Scientist: The starting design is a 65-residue minibinder against a DUF86 domain-containing protein from Chromatiaceae.

The target is: MSRDWPLFLADIIEHGERVERLVRDQDLDSFEQDEVLRQAILFSLLIIGEAVKQLPQSLRDVEPTVNWRAAAGLRDIIVHQYFALDTEILWDAASLHIPRLLAATRRLQHGLEPNADDE

The starting binder is: QVDPIEAFAVIYLYVRTGDPEDLREALRVLEAGEEEVREYLRRRSPEALELFERGAEEVKAAAAQ

In silico complex, binder last:
Amino acid sequence: MSRDWPLFLADIIEHGERVERLVRDQDLDSFEQDEVLRQAILFSLLIIGEAVKQLPQSLRDVEPTVNWRAAAGLRDIIVHQYFALDTEILWDAASLHIPRLLAATRRLQHGLEPNADDE
Amino acid sequence: QVDPIEAFAVIYLYVRTGDPEDLREALRVLEAGEEEVREYLRRRSPEALELFERGAEEVKAAAAQ
């Protein structure tokens, strides 16, 4: 049993924010034309999915509206079945699903902070 | 209702893990919108569709045990 879940939560946030920056000002067409961008996003998606696998279930249950299993499963597809992820599927994951995951992860982190600044 | 990318990923997670909790969730997403997922994947990646269809059959076979 790992007590490292705060580090994994931070990894999800760091790489989720990176994906948001990478997709900012892009569209599907520019995304299709930029292999370096796609590889950077794939790397961050791998880190996110692995970090999600390391989160305790009790923590994931605090935010049940996010499909944590889907994040883990996407990492497995990237690792083992990359040929199945065409550019549109990857774009939808990065542009639509990561912002929702990031928002939920931020809420989870914020809800765990002490009340030192209770105002 | 079911998000096609999430359903695809959940099915594949079960294929990789074989875990009963993952099977339960995989069944839920198939019951919620299997045809919607097929249509989404069919329009984008025949490889993804084939992977999803094989995973869905594996899920159904396991549930029939």
């Amino acid at each position: 049993m790992s007590r490292d879940w705060p580090l994994f939560l931070a990894d999800i946030i760091e790489h989720g924010e990176r994906v948001e920056r990478l997709v900012r000002d892009q569209d599907l067409d520019s995304f299709e034309q930029d292999e370096v961008l796609r590889q950077a996003i794939l790397f961050s998606l791998l880190i996110i999915g692995e970090a999600v696998k390391q989160l305790p279930q009790s923590l994931r249950d605090v935010e049940p509206t996010v499909n944590w299993r889907a994040a883990a499963g996407l990492r497995d597809i990237i690792v083992h079945q990359y040929f199945a992820l065409d550019t549109e599927i990857l774009w939808d994951a990065a542009s639509l699903h990561i912002p929702r995951l990031l928002a939920a992860t931020r809420r989870l982190q914020h809800g765990l902070e002490p009340n030192a600044d209770d105002e | 209702q079911v998000d096609p990318i999430e359903a695809f990923a959940v099915i594949y997670l079960y294929v990789r893990t074989g875990d009963p909790e993952d099977l339960r969730e995989a069944l839920r997403v198939l019951e919620a919108g299997e045809e919607e997922v097929r249509e989404y994947l069919r329009r984008r990646s025949p490889e993804a569709l084939e992977l999803f269809e094989r995973g869905a059959e594996e899920v159904k076979a396991a549930a029939a045990q």

How does it sit?

Colleague: Its first helix lies along the target from Asn67 to Gln81 and also reaches Asp92 and His97. Helix 2 offers acidic side chains to target Arg69, helix 3 meets target Glu88, Ile89 and Asp92, and the following loop and helix 4 settle around target Ala84. All structures and binding effects here are inferred by computation, not measured. Each mutant is built on the running best and compared with it.

Scientist: What does p.Asp3Asn do? Binder Asp3, in the loop before helix 1, packs against and hydrogen-bonds to target His97, and forms a salt bridge with target Arg100.

Colleague: It brings a large predicted loss, with no reliable placement of the binder. Asparagine keeps the shape but drops the charge, so this design may depend on the attraction to Arg100.

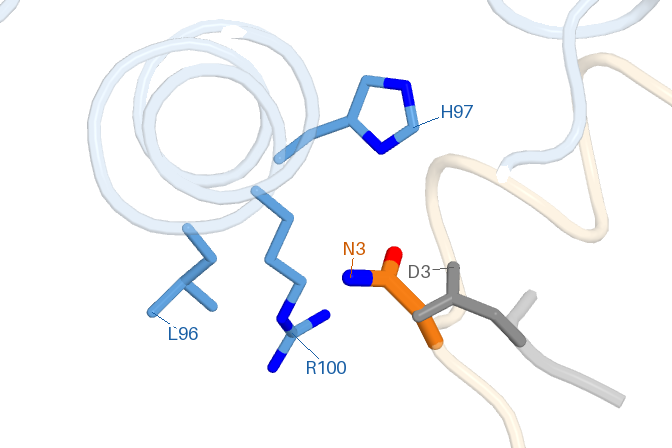
The p.Asp3Asn swap, with the old side chain gray, the new one orange, and target Leu96, His97 and Arg100 blue. These views use one predicted model apiece and draw its polar contacts as dashes; some don't hold up in repeat predictions, and the text doesn't count them.

Scientist: In binder helix 3, Arg44 rests against target Glu88 and Ile89 and forms salt bridges with Glu88 and Asp92. How does p.Arg44His fare?

Colleague: The predicted loss is large, and the binding mode becomes uncertain. Histidine is shorter and mostly neutral, so it probably cannot reach and balance that acidic patch.

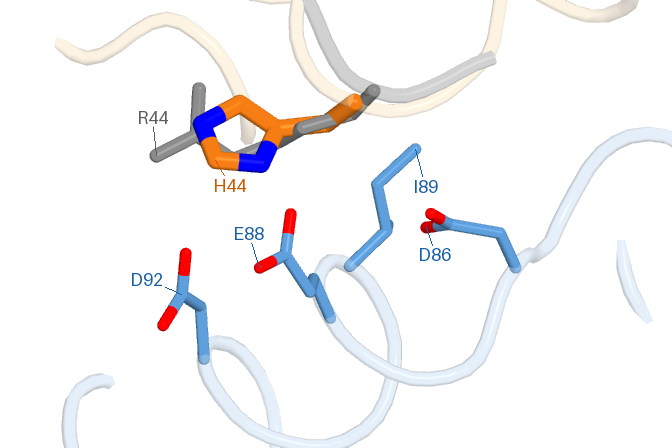
The p.Arg44His mutant overlaid on the earlier pose, with target Asp86, Glu88, Ile89 and Asp92.

Scientist: What about p.Tyr12Trp? Tyr12, in binder helix 1, touches target Asp76, Ile77, His80 and Gln81, with a hydrogen bond to Gln81.

Colleague: That is a large predicted loss, without a dependable picture of the new contacts. Tryptophan is still aromatic, but it lacks the hydroxyl, and its broader ring may not fit against the target helix.

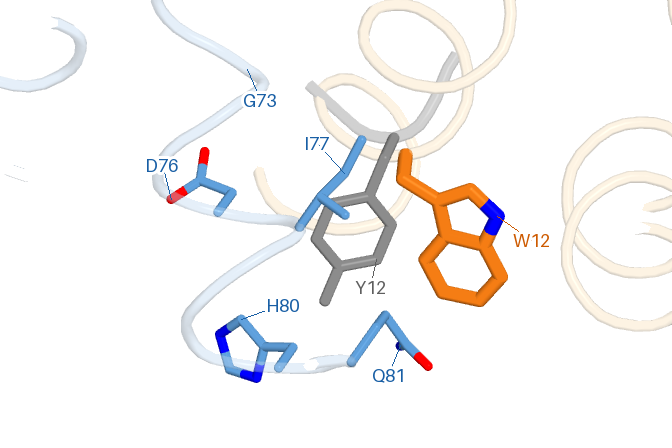
The p.Tyr12Trp swap beside target Gly73, Asp76, Ile77, His80 and Gln81.

Scientist: Binder Ser45, in the loop after helix 3, hydrogen-bonds to the backbone of target Ala84 and touches Asp86. What happens with p.Ser45Lys?

Colleague: A large loss is predicted, and the binder has no clear seat. Although lysine might seem to suit the nearby acids, it probably cannot reproduce the short serine's close bond to the backbone.

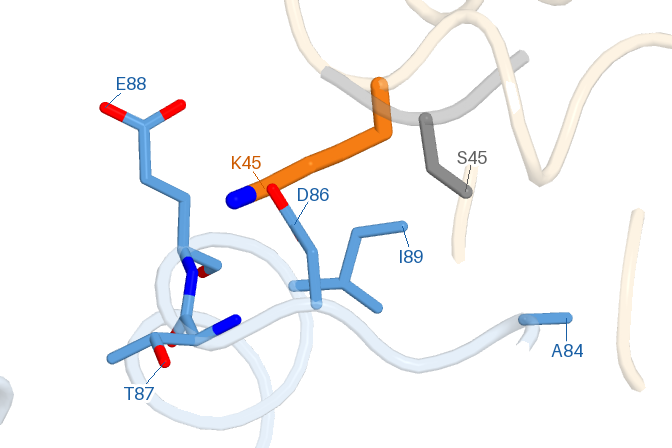
The p.Ser45Lys mutant overlaid on the earlier pose, near target Ala84, Asp86 and Glu88.

Scientist: And p.Asp22Leu? Asp22, in binder helix 2, makes a salt bridge with target Arg69.

Colleague: This mutant shows a large predicted loss and cannot be placed with confidence. Leucine offers the arginine no countercharge, which is the likely cost.

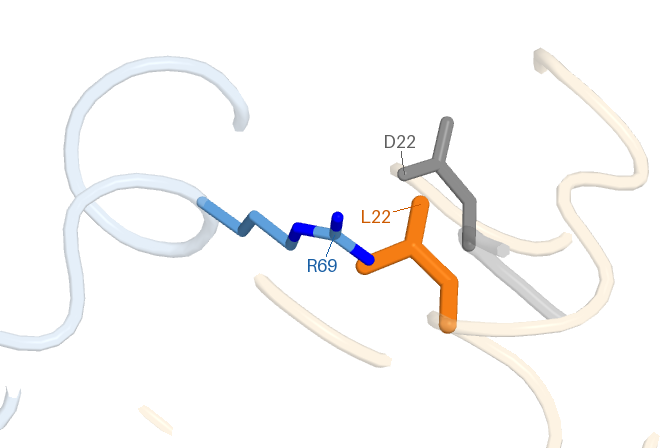
The p.Asp22Leu swap with target Arg69.

Scientist: Val10 in binder helix 1 lies against target Arg69 and Ala70. What comes of p.Val10Ile?

Colleague: Predicted binding is essentially unchanged, so valine stays. Isoleucine keeps those contacts and reaches target Asn67, while binder Ile5 loses touch with target His97. There seems to be room for the extra carbon, but no net benefit.

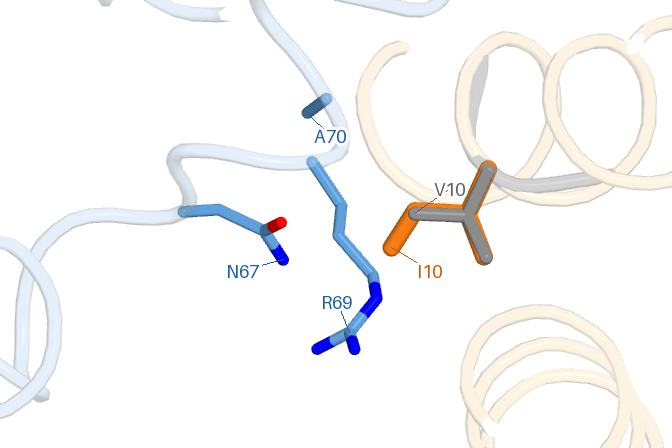
The p.Val10Ile swap beside target Asn67, Arg69 and Ala70.

Scientist: How about p.Ala48Leu, where the alanine in binder helix 4 sits against target Ala84?

Colleague: It gives a large predicted loss, leaving the arrangement of the complex in doubt. Facing alanines let helices approach closely, and leucine plausibly wedges them apart.

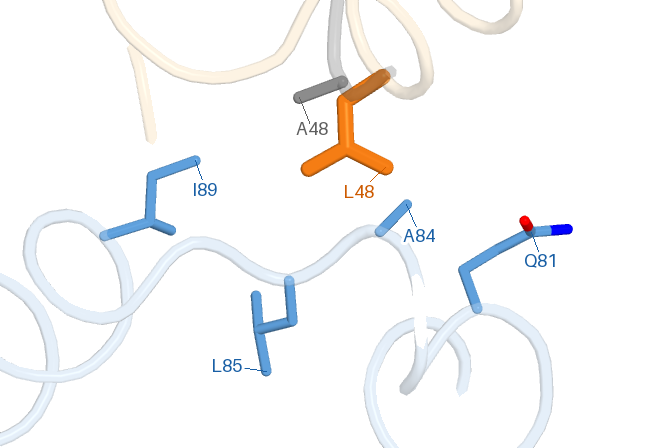
The p.Ala48Leu swap with target Gln81, Ala84, Leu85 and Ile89.

Scientist: Ile5, early in binder helix 1, contacts target Asp92 and His97. What does p.Ile5Asn do?

Colleague: The result is a large predicted loss, with no trustworthy pose. The site probably wants a nonpolar side chain, since shielding an amide from water is costly unless it finds hydrogen-bond partners.

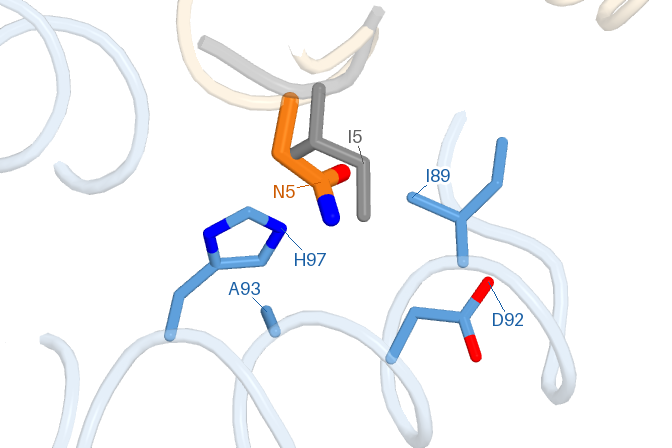
The p.Ile5Asn mutant overlaid on the earlier pose, with target Ile89, Asp92, Ala93 and His97.

Scientist: Glu21 in binder helix 2 only grazes target Arg69. How does p.Glu21Trp turn out?

Colleague: As a large predicted loss, with the binder's position unresolved. So marginal a contact does not explain that. Removing negative charge near Arg69 or exposing a bulky ring might contribute.

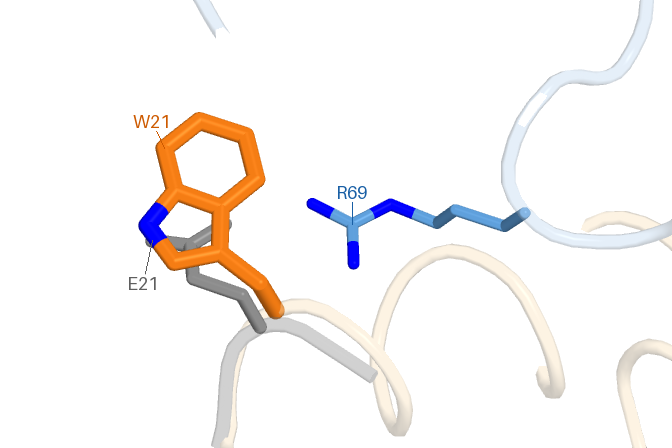
The p.Glu21Trp swap with target Arg69.

Scientist: What about p.Ile5Val, at the binder isoleucine that touches target Asp92 and His97?

Colleague: That is a predicted gain, and the mutant becomes the running best. Val5 keeps the His97 contact and gives up Asp92. Elsewhere, binder Glu6 gains a hydrogen bond to target His97, and binder Tyr40 now meets target Ile89. Unlike asparagine, valine shrinks the side chain while keeping it nonpolar, which may let its neighbours settle closer.

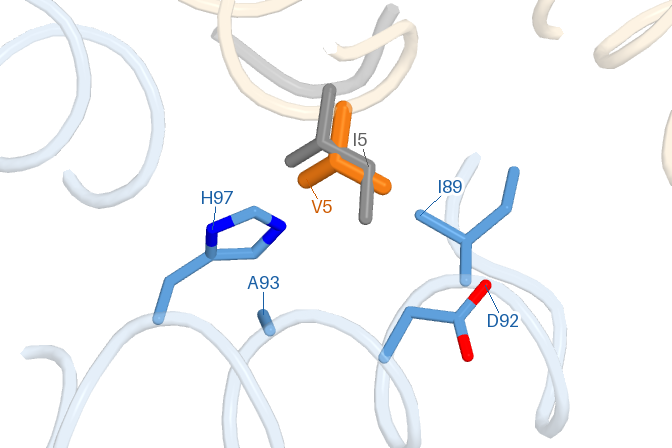
The p.Ile5Val swap beside target Ile89, Asp92, Ala93 and His97.

Scientist: What if p.Ile11Val and p.Arg38Lys come together? Neither Ile11 in binder helix 1 nor Arg38 in helix 3 has a lasting contact with the target.

Colleague: Together they yield a predicted gain, and both join the running best. The new residues make no consistent target contact either, so the interface offers no explanation. The binder's own helices may fit together better, but neither swap can be credited alone.

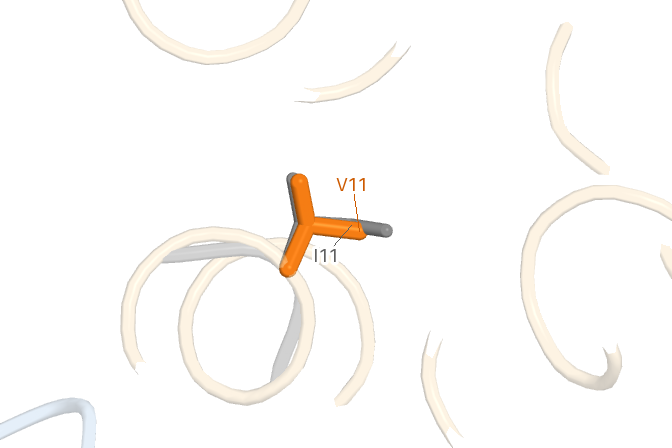
The p.Ile11Val swap, with no target residue near enough to be drawn.

Scientist: How does p.Asp22Tyr fare, replacing the binder aspartate that pairs with target Arg69?

Colleague: The prediction is a large loss, with no settled binding mode. An aromatic ring can stack on arginine, but the losses with both tyrosine and leucine suggest that negative charge is what counts here.

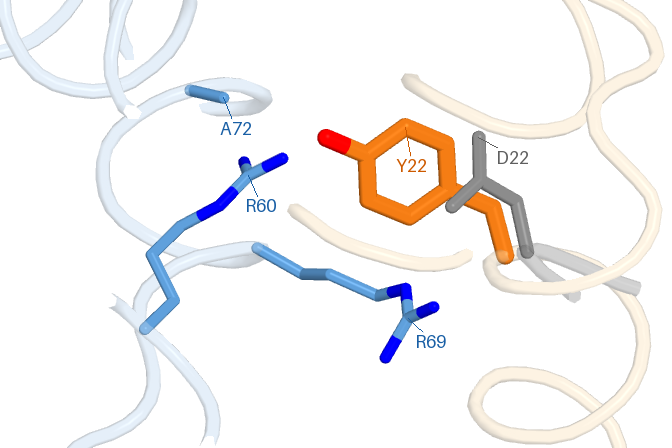
The p.Asp22Tyr mutant overlaid on the earlier pose, with target Arg60, Arg69 and Ala72.

Scientist: Glu6 in binder helix 1 now hydrogen-bonds to target Asn67 and His97, and lies against them and Ala70. What follows from p.Glu6Leu?

Colleague: A large predicted loss follows, and the new contacts cannot be read reliably. Leucine supplies similar bulk but no side-chain hydrogen bonds, so it probably breaks a polar link between separate stretches of the target.

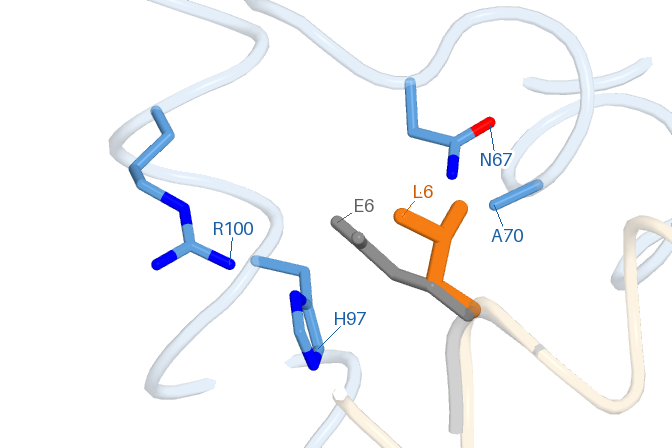
The p.Glu6Leu mutant overlaid on the earlier pose, with target Asn67, Ala70, His97 and Arg100.

Scientist: What does p.Asp3Asn do in the present running best? Here binder Asp3 touches and hydrogen-bonds to target His97.

Colleague: It produces a predicted gain and is carried forward. Asn3 has no persistent target contact, while binder Val5 trades target His97 for Ile89 and Ala93, nonpolar partners that should suit it. In the starting design, where this swap is a large predicted loss, Asp3 has a salt bridge to target Arg100. Here that bridge is already absent, so losing the charge may cost little and free the end of the helix to shift. A swap's effect can depend on the rest of the sequence.

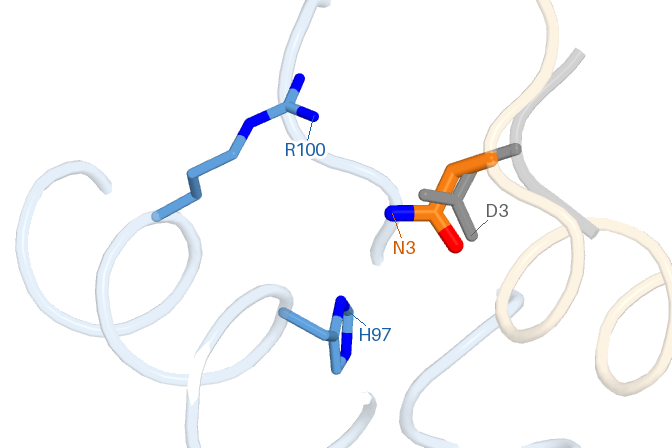
The p.Asp3Asn swap with target His97 and Arg100.

Scientist: Leu51 in binder helix 4 leans on target Gln81. What about p.Leu51Val?

Colleague: The mutant takes a large predicted loss and has no convincing placement. Valine may be too short to reach Gln81, and its branching next to the backbone tends to suit a helix less well.

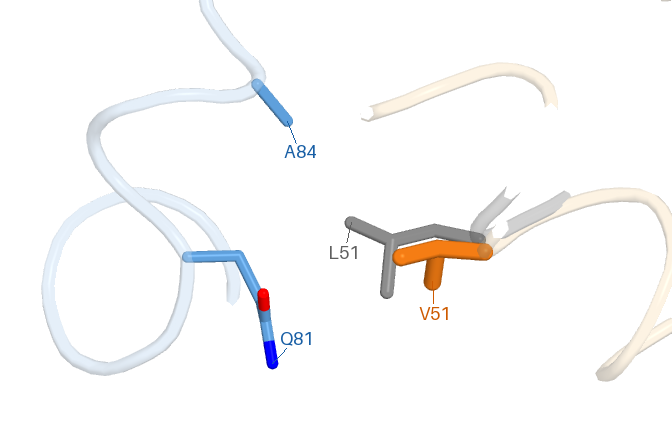
The p.Leu51Val mutant overlaid on the earlier pose, with target Gln81 and Ala84.

Scientist: And p.Leu13Asn? Leu13 in binder helix 1 covers target Arg69, Ala72 and Gly73.

Colleague: A large loss is predicted, with the docking left uncertain. Alanine, glycine and the arginine's carbon stem present a shallow, largely nonpolar surface, which a smaller, polar asparagine probably covers poorly.

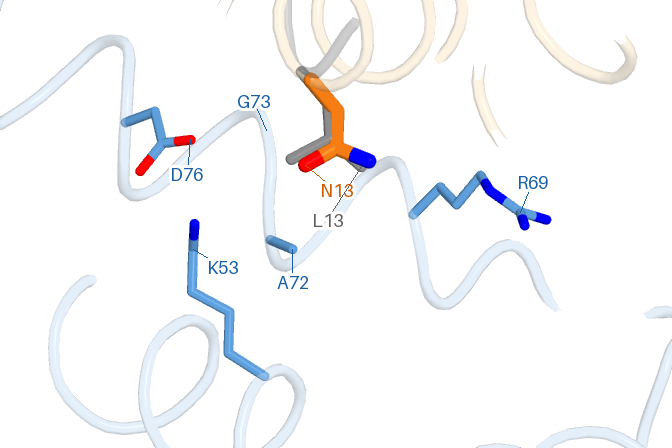
The p.Leu13Asn mutant overlaid on the earlier pose, near target Arg69, Ala72 and Gly73.

Scientist: Which design comes out best overall?

Colleague: The one carrying p.Asp3Asn, p.Ile5Val, p.Ile11Val and p.Arg38Lys. It shows a large predicted gain over the start, and its interface is modelled with confidence.

Its sequence is: QVNPVEAFAVVYLYVRTGDPEDLREALRVLEAGEEEVKEYLRRRSPEALELFERGAEEVKAAAAQ

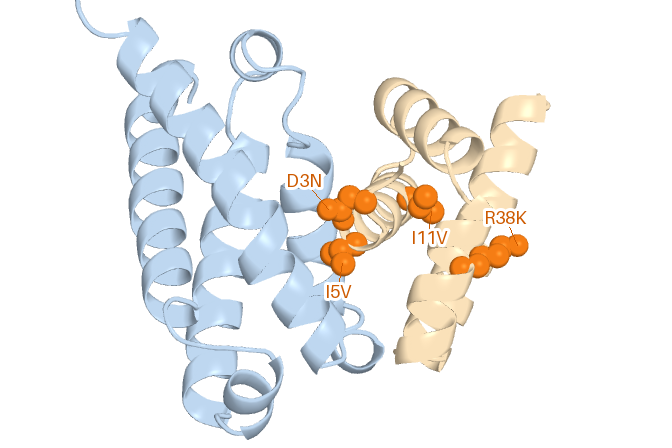
The whole final complex, with the target pale blue, the binder pale orange, and side chains that differ from the start as orange spheres.

Scientist: So what does this target want from a binder?

Colleague: The predictions favor a closely fitted, largely nonpolar face on binder helix 1. That means a compact Val5 against target Ile89 and Ala93, Leu13 over target Arg69, Ala72 and Gly73, and tyrosine rather than tryptophan at position 12, against target Asp76, Ile77 and Gln81. Binder position 10 accepts valine or isoleucine. Binder Phe8 and Ala9 complete the face, though no swap tests them.

Around it, they favor matched polar partners: binder Glu6 for target Asn67 and His97, an acidic Asp22 for target Arg69, a long, basic Arg44 for target Glu88, and a small Ser45 for the backbone of target Ala84. Binder Arg16 and Tyr40 add hydrogen bonds to target His80 and Asp92, respectively, but are also untested. On binder helix 4, the preference is for a small Ala48 and the reach of Leu51.

They argue against removing those charge pairs, putting asparagine at binder position 5 or 13, and adding bulk at 12, 21, 45 or 48. The predicted gains come from conservative swaps at the edge of the interface or away from it, with neutral Asn3 favored only in the design whose Asp3 no longer pairs with target Arg100.